# A nanobody against a GrpB family protein

The site on this actinomycete GrpB family protein posed a problem of mixed chemistry. Its strands and helices set hydrophobic side chains among histidines and charged groups, while its loops offered aromatic rings, prolines and many aspartates. A binder had to cover the nonpolar surface while providing partners for the polar groups it removed from water.

Target sequence: MTPFHPDYPAELTRRHVDGDDVGRSAFVRDDWPPTTPIEIVEPDPAWPARFEQLRVRLDGALGAVARRIEHVGSTSVPGLPAKPILDIDVLVQDTSAEETYVPALERIGATLVIREPWWNGHRMLITPGGGANVHVFPTDAPEPLRHVLFRDWLRTHPADRELYARAKRDLAVSTAERPVDYNLAKNEVIDDIYTRVFAVEPARHPAWPDGPLVLRAPQG

Starting nanobody sequence: DVQLVESGGGLVQPGGSLRLSCAASGFTVSYAAMGWFRQAPGKEREFIGAIRPGSSITWYAYSEKGRFTISRDNSKNTLYLQMNSLRPEDTAVYYCAADLDIIIPYFYFDYWGQGTLVTVSS

Modelled complex:
Amino acid sequence: MTPFHPDYPAELTRRHVDGDDVGRSAFVRDDWPPTTPIEIVEPDPAWPARFEQLRVRLDGALGAVARRIEHVGSTSVPGLPAKPILDIDVLVQDTSAEETYVPALERIGATLVIREPWWNGHRMLITPGGGANVHVFPTDAPEPLRHVLFRDWLRTHPADRELYARAKRDLAVSTAERPVDYNLAKNEVIDDIYTRVFAVEPARHPAWPDGPLVLRAPQG
Amino acid sequence: DVQLVESGGGLVQPGGSLRLSCAASGFTVSYAAMGWFRQAPGKEREFIGAIRPGSSITWYAYSEKGRFTISRDNSKNTLYLQMNSLRPEDTAVYYCAADLDIIIPYFYFDYWGQGTLVTVSS
Repeated sequence: MTPFHPDYPAELTRRHVDGDDVGRSAFVRDDWPPTTPIEIVEPDPAWPARFEQLRVRLDGALGAVARRIEHVGSTSVPGLPAKPILDIDVLVQDTSAEETYVPALERIGATLVIREPWWNGHRMLITPGGGANVHVFPTDAPEPLRHVLFRDWLRTHPADRELYARAKRDLAVSTAERPVDYNLAKNEVIDDIYTRVFAVEPARHPAWPDGPLVLRAPQG
Repeated sequence: DVQLVESGGGLVQPGGSLRLSCAASGFTVSYAAMGWFRQAPGKEREFIGAIRPGSSITWYAYSEKGRFTISRDNSKNTLYLQMNSLRPEDTAVYYCAADLDIIIPYFYFDYWGQGTLVTVSS
């Protein structure tokens, strides 16, 4: 039995759903992914301003094609340590119509590195210098809603924010006495946080126009 | 402490096969994006392939097809790289790596093993 509010559809509450990608690679370039370590850093108060600069450039390049642009991931939550790489979700009507967004993003210097249509219709581009991942999803995909719900929860729930931050630190620091259970529990911490997010009636979350059914129409 | 320890390297003749292991401690391998890399002497490190968290499906470098297979044994908390039809140009130090950021785990590897040397020579 799951403690999720019953009005959430399963495709929203399920974190990972493998598709039909056996024998196929989502990578579309030989120079991706990065081959050098990327270290977690202390929170940088400039991350929101860097996102805003990128959002303006993305909006300028895409215009009405970009139905939504969101700062997500750990850099979108004040006070969280993170890899210094922003994650940005850009929602478009139809990601299979790559000609409607890929050339525009390439003109501002982004590079397509991941194409995985079997999972949320997802594509990912990286910005020049590698400072941001631009995730492109269709407006009806559940994944970008999951990103925003998690972000908004951590922004407004300090206890869970600290719980998650501690789990990240514990993975970076081994304790010889305190067991691997704390380190293995990071994924359980994330699942526990999502359980609390999805226990809330869908109508209590902010509306998400033009998104999947639950984003556009609260069920209650 | 997160640790990744590669093993199974050694000398192998061209056309041979070898299986590398990456024993993980301090985290559960199925909860991480896991990958294999290699670095030949004097060359830049290159990506071989990866597996997403919670998935049995593996993805390989854009140009890599068919000689290498990545697998995971959750009961042993271990990642494997099966290498077949080996060539002298496969000589390199092979590294296992993990990306533990499971919110958006897009292959920014922050934990690396020490590497294991594979030499392909007659």

Residues are numbered sequentially along each chain, not by an antibody scheme. Every structure and every effect on binding described here came from computation rather than experiment.

In the starting model, the binder's third complementarity-determining region (CDR3) laid isoleucines and aromatic rings across the site and paired two aspartates with target Lys83. CDR1, CDR2 and several framework residues supplied further contacts. This design was the first running best.

Step 1. With Arg52 to Ser, Asp101 to Val, Ile103 to Ser and Ile104 to Pro, predicted affinity fell sharply. Arg52 in CDR2 had formed a salt bridge with target Glu116. In CDR3, Ile103 had rested against target Phe150 and Tyr164, and Ile104 against a patch including target His147. No reliable pose emerged, so lost charge pairing and hydrophobic cover were only plausible causes. The starting design stayed.

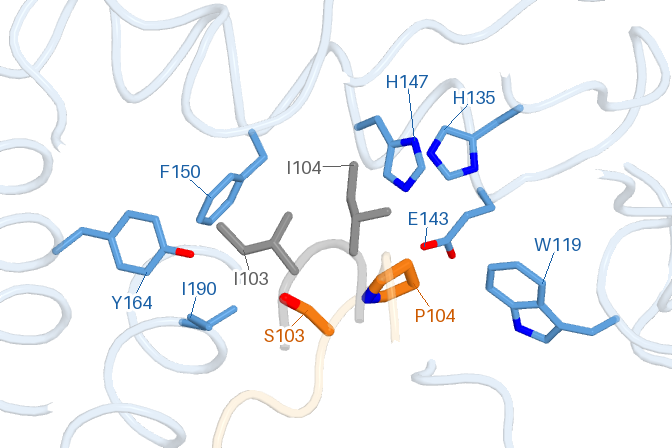
Ile103 to Ser and Ile104 to Pro near target His147, Phe150 and Tyr164, with old side chains gray, new ones orange and target residues blue. The close-ups each come from a single predicted structure, whose polar contacts are dashed; the text goes by what most predictions agree on, which may be fewer bonds.

Step 2. When Arg52 to Asn, Ser55 to Asp and Phe107 to Met were applied, modelled binding went down steeply. The pose shifted, the bridge to target Glu116 vanished, and Asp55 brought a like charge close to target Asp18. Met107 preserved the contacts with target Phe27 and Pro33, suggesting that this discarded variant suffered more from the electrostatics of CDR2.

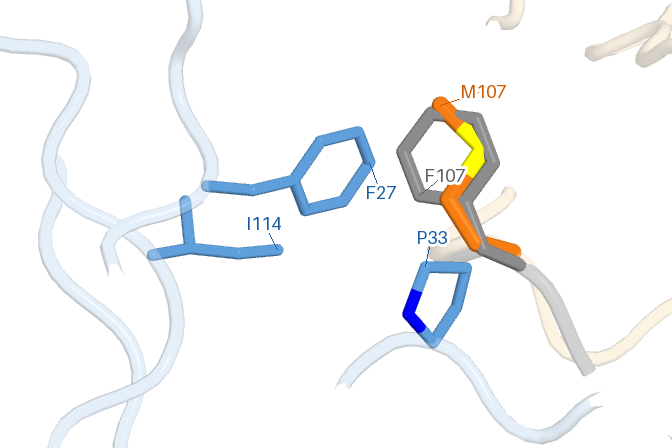
Phe107 to Met beside target Phe27, Pro33 and Ile114.

Step 3. The variant carrying Phe27 to Pro and Tyr108 to Phe lost much of its predicted affinity and could not be placed with confidence. Tyr108 had lain among target Trp32, Pro34, Ile38 and Ile85, hydrogen bonding to target Asn133. Phenylalanine lacks the hydroxyl for that bond, although proline might also have distorted CDR1. Neither substitution was kept.

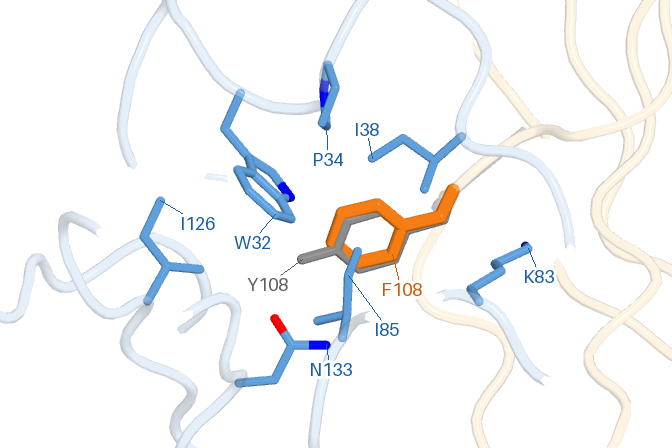
Tyr108 to Phe among target Trp32, Ile38, Lys83 and Asn133.

Step 4. With Ser55 to Arg, Asp99 to Tyr, Leu100 to Phe and Phe109 to Val, computed affinity dropped far below that of the running best. Asp99 had paired with target Lys83, and Leu100 had touched target Leu171. Removing the charge and introducing two rings may have disrupted CDR3, but there was no dependable structure to confirm it.

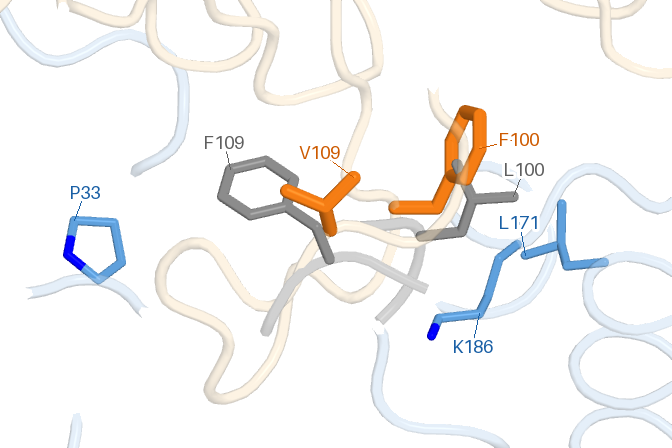
Leu100 to Phe and Phe109 to Val, with target Pro33, Leu171 and Lys186.

Step 5. When Arg52 to Ser and Phe107 to Gly were applied, predicted binding weakened greatly, leaving the pose uncertain and the running best unchanged. Serine could not replace the salt bridge to target Glu116, and glycine had no side chain to cover target Phe27 and Pro33. Either loss could have mattered.

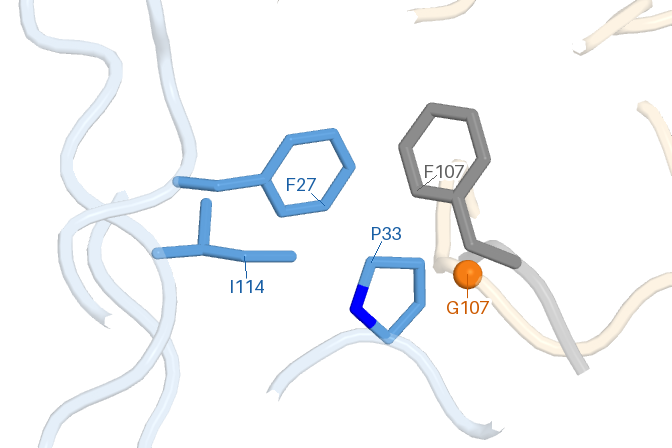
Phe107 to Gly beside target Phe27, Pro33 and Ile114.

Step 6. The Ser56 to Thr and Phe109 to Glu variant suffered a large loss of computed affinity and was dropped. Ser56 had only grazed target Asp18, while Phe109 had bonded to target Ile38 backbone to backbone, as glutamate could in principle also do. These contacts did not explain the loss, and the variant had no trustworthy pose.

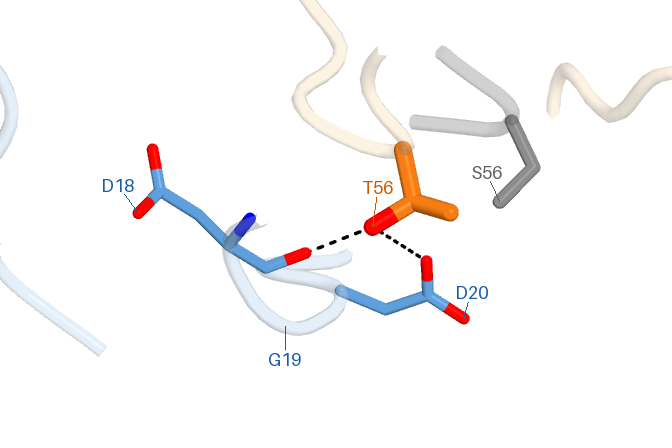
Ser56 to Thr near target Asp18, Gly19 and Asp20.

Step 7. With Phe27 to Arg, Tyr31 to Phe, Pro53 to Leu and Phe107 to Met, expected affinity fell steeply. Tyr31 had leaned on target Asn187 and Phe107 on target Phe27 and Pro33, whereas the other two residues made only glancing contact. With all three CDRs altered and no settled pose, the cause remained open. The starting design stood.

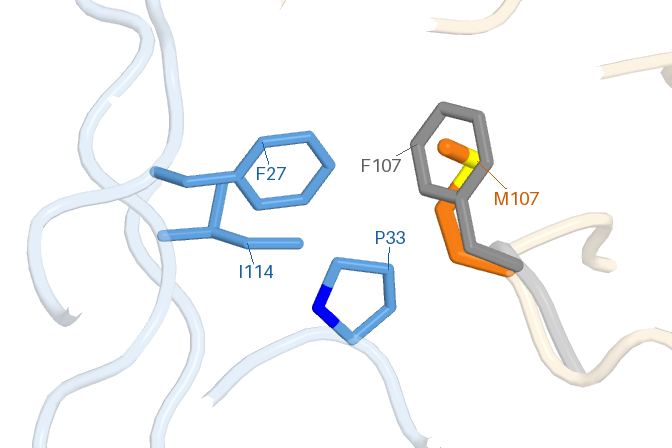
Phe107 to Met with target Phe27, Pro33 and Ile114.

Step 8. When Ile57 to Ser and Asp110 to Glu were applied, predicted binding went up. Ile57 had scarcely reached the target, but Ser57 hydrogen bonded to target Asp21 and the backbone of target Val22. A small hydroxyl side chain seemed to suit this acidic loop. The longer Glu110 maintained the salt bridge to target Lys83 and may have contributed too. Both entered the running best.

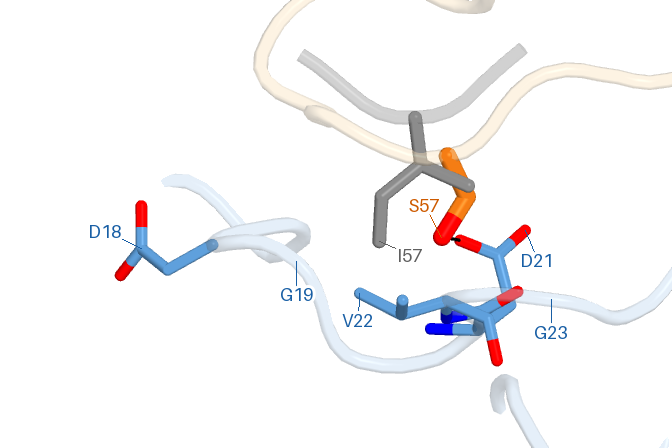
Ile57 to Ser beside target Asp18, Asp21 and Val22.

Step 9. The variant with Tyr31 to His, Thr58 to Tyr and Glu110 to Asp lost modelled affinity and was set aside. His31 still met target Asn187, and Tyr58 gained contact with target Val22 and Gly23. However, Asp110 kept its bridge to target Lys83 without the accompanying packing, and binder Trp59 lost contacts with target Asp21 and Glu116. The losses apparently outweighed the gains.

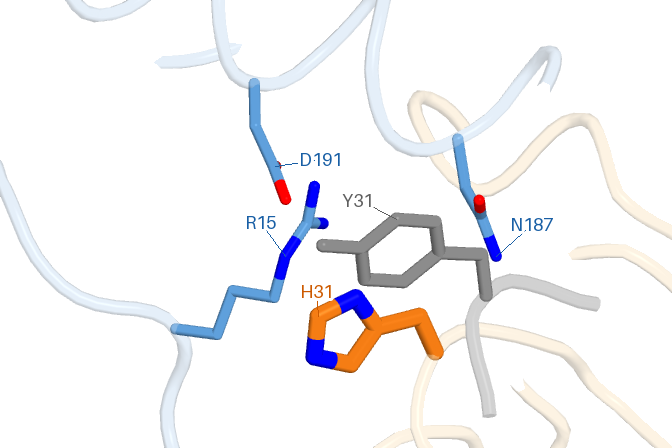
Tyr31 to His near target Arg15, Asn187 and Asp191.

Step 10. With Gly54 to Leu, Ser55 to Gly and Ile102 to Val, predicted affinity rose, and all three were carried forward. Leu54 brushed the target loop from Arg15 to Asp18, while Val102 retained the contact with target Ile190. Binder Ser57 gained a backbone hydrogen bond to target Asp18 as binder Trp59 lost its bond to target Asp21. CDR2 may have settled more comfortably, but these small exchanges offered no clear explanation.

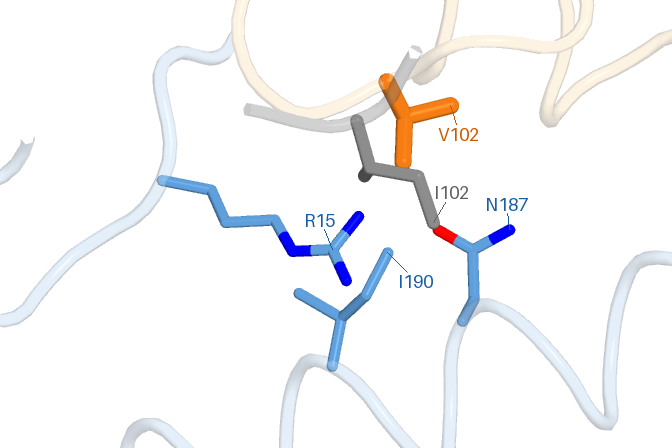
Ile102 to Val near target Arg15, Asn187 and Ile190.

Step 11. When Gly26 to Tyr, Ala33 to Ser, Arg52 to Lys and Phe109 to Met were applied, computed binding strengthened, giving a new running best. Tyr26 in CDR1 skimmed the target loop around Pro179, and nearby binder Thr28 gained backbone and side-chain hydrogen bonds to target Asp181, a plausible source of the improvement. Lys52 lay against target Asp18, so the former bridge to target Glu116 was dispensable in this setting. Met109 conserved the backbone bond to target Ile38, and Ser33 made no lasting contact.

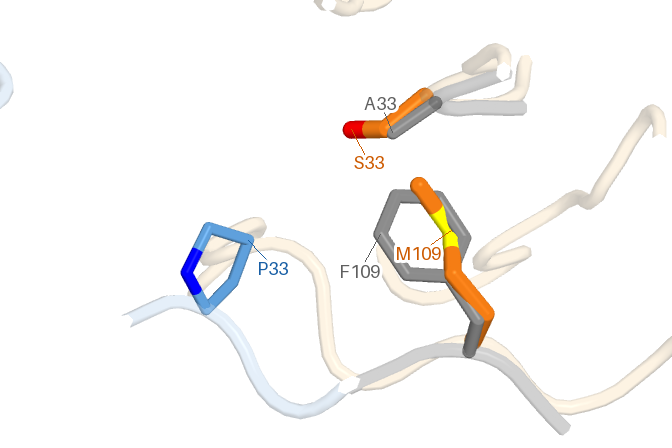
Phe109 to Met and Ala33 to Ser, with target Pro33.

Step 12. The Lys52 to Ser and Glu110 to Asp variant lost a great deal of predicted affinity and was not retained. Ser52 fell short of target Asp18, and this time Asp110 made no salt bridge to target Lys83. Binder Thr28 and Tyr31 also lost their hydrogen bonds to target Asp181 and Asn183, respectively, suggesting that the shorter side chains had unsettled the wider interface.

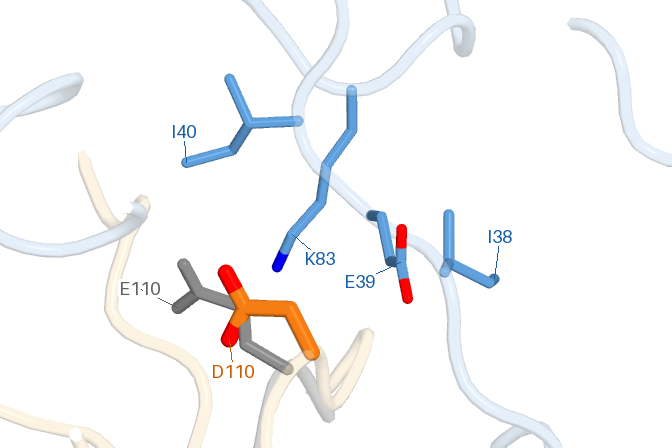
Glu110 to Asp near target Ile38, Glu39, Ile40 and Lys83.

Step 13. With Trp59 to Leu and Ile104 to Asn, modelled affinity fell far below that of the running best, and no convincing pose was found. Trp59 had spanned target Ser25, Ala26, Phe27, Ile114 and Glu116, probably more than leucine could cover. Ile104 had lain against target Asp87 and His147, where asparagine may have been costly to strip of water. The two effects could not be separated.

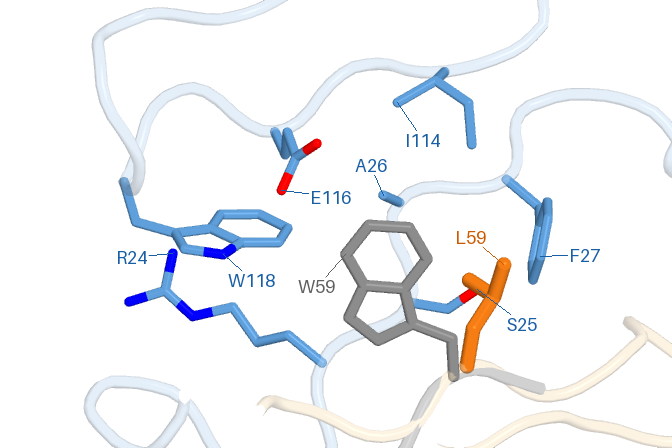
Trp59 to Leu, laid onto the earlier design's pose, near target Ser25, Phe27, Ile114 and Glu116.

Step 14. When Tyr26 to Gly, Lys52 to Ser and Ser57 to Asn were applied, expected binding went down, and the running best held. Asn57 still touched target Asp18, but Ser52 did not. CDR1 lost hydrogen bonds to target Asp181 and Asn183, and new contacts, including a backbone bond from binder Thr28 to target Asn187, apparently did not compensate.

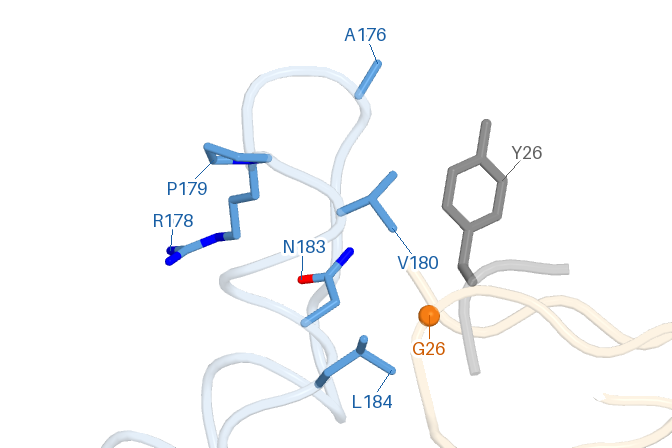
Tyr26 to Gly near target Arg178, Pro179, Val180 and Asn183.

Step 15. The Leu54 to Asp and Leu100 to Tyr variant showed a large loss of predicted affinity. Leu100 had contacted target Leu171 and Asn183 and made a backbone hydrogen bond to target Lys186, whereas Tyr100 merely rested on that lysine. Asp54 met target His16, but the CDR1 bonds to target Asp181 and Asn183 were again lost. As in step 4, a ring at position 100 may have fitted poorly, though it was never tested alone.

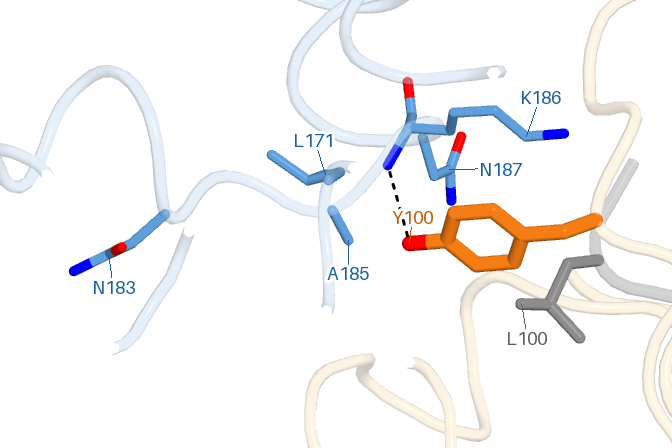
Leu100 to Tyr among target Leu171, Asn183 and Lys186.

The design from step 11 was the best overall, with a confidently modelled interface and far better predicted binding than the start. It carried Tyr26, Ser33, Lys52, Leu54, Gly55, Ser57, Val102, Met109 and Glu110.

Final nanobody sequence: DVQLVESGGGLVQPGGSLRLSCAASYFTVSYASMGWFRQAPGKEREFIGAIKPLGSSTWYAYSEKGRFTISRDNSKNTLYLQMNSLRPEDTAVYYCAADLDVIIPYFYMEYWGQGTLVTVSS

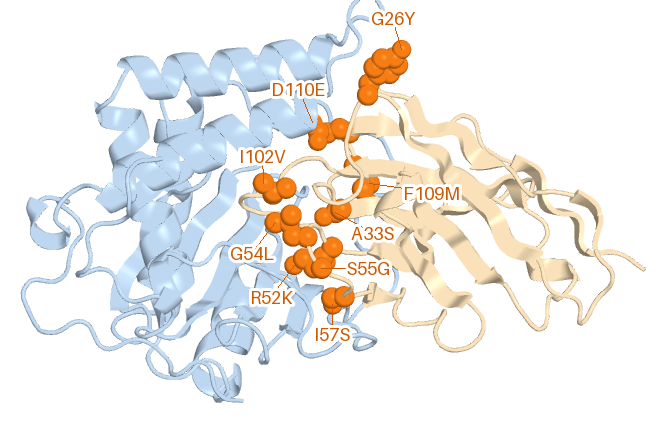
The whole final complex, with the target pale blue, the binder pale orange and side chains that differ from the start as orange spheres.

The predictions favored a binder that preserved its CDR3 core: aliphatic side chains at 100, 103 and 104, phenylalanine at 107, and tyrosines at 106 and 108 that combined packing with hydrogen bonds. Acids at 99 and 110 held target Lys83, and designs with glutamate at 110 fared better. Binder Trp59 added broad cover, supported by framework contacts that, like Tyr106, were never varied.

Around that core, the models favored a small polar residue at 57, a long basic one at 52, and a CDR1 placed so that Thr28 and Tyr31 could bond to target Asp181 and Asn183. They disfavored variants that shrank the core hydrophobic side chains or made them polar, placed a ring at 100, or added acids at 54, 55 or 109. Because every step combined substitutions, these preferences remained inferences from groups of changes.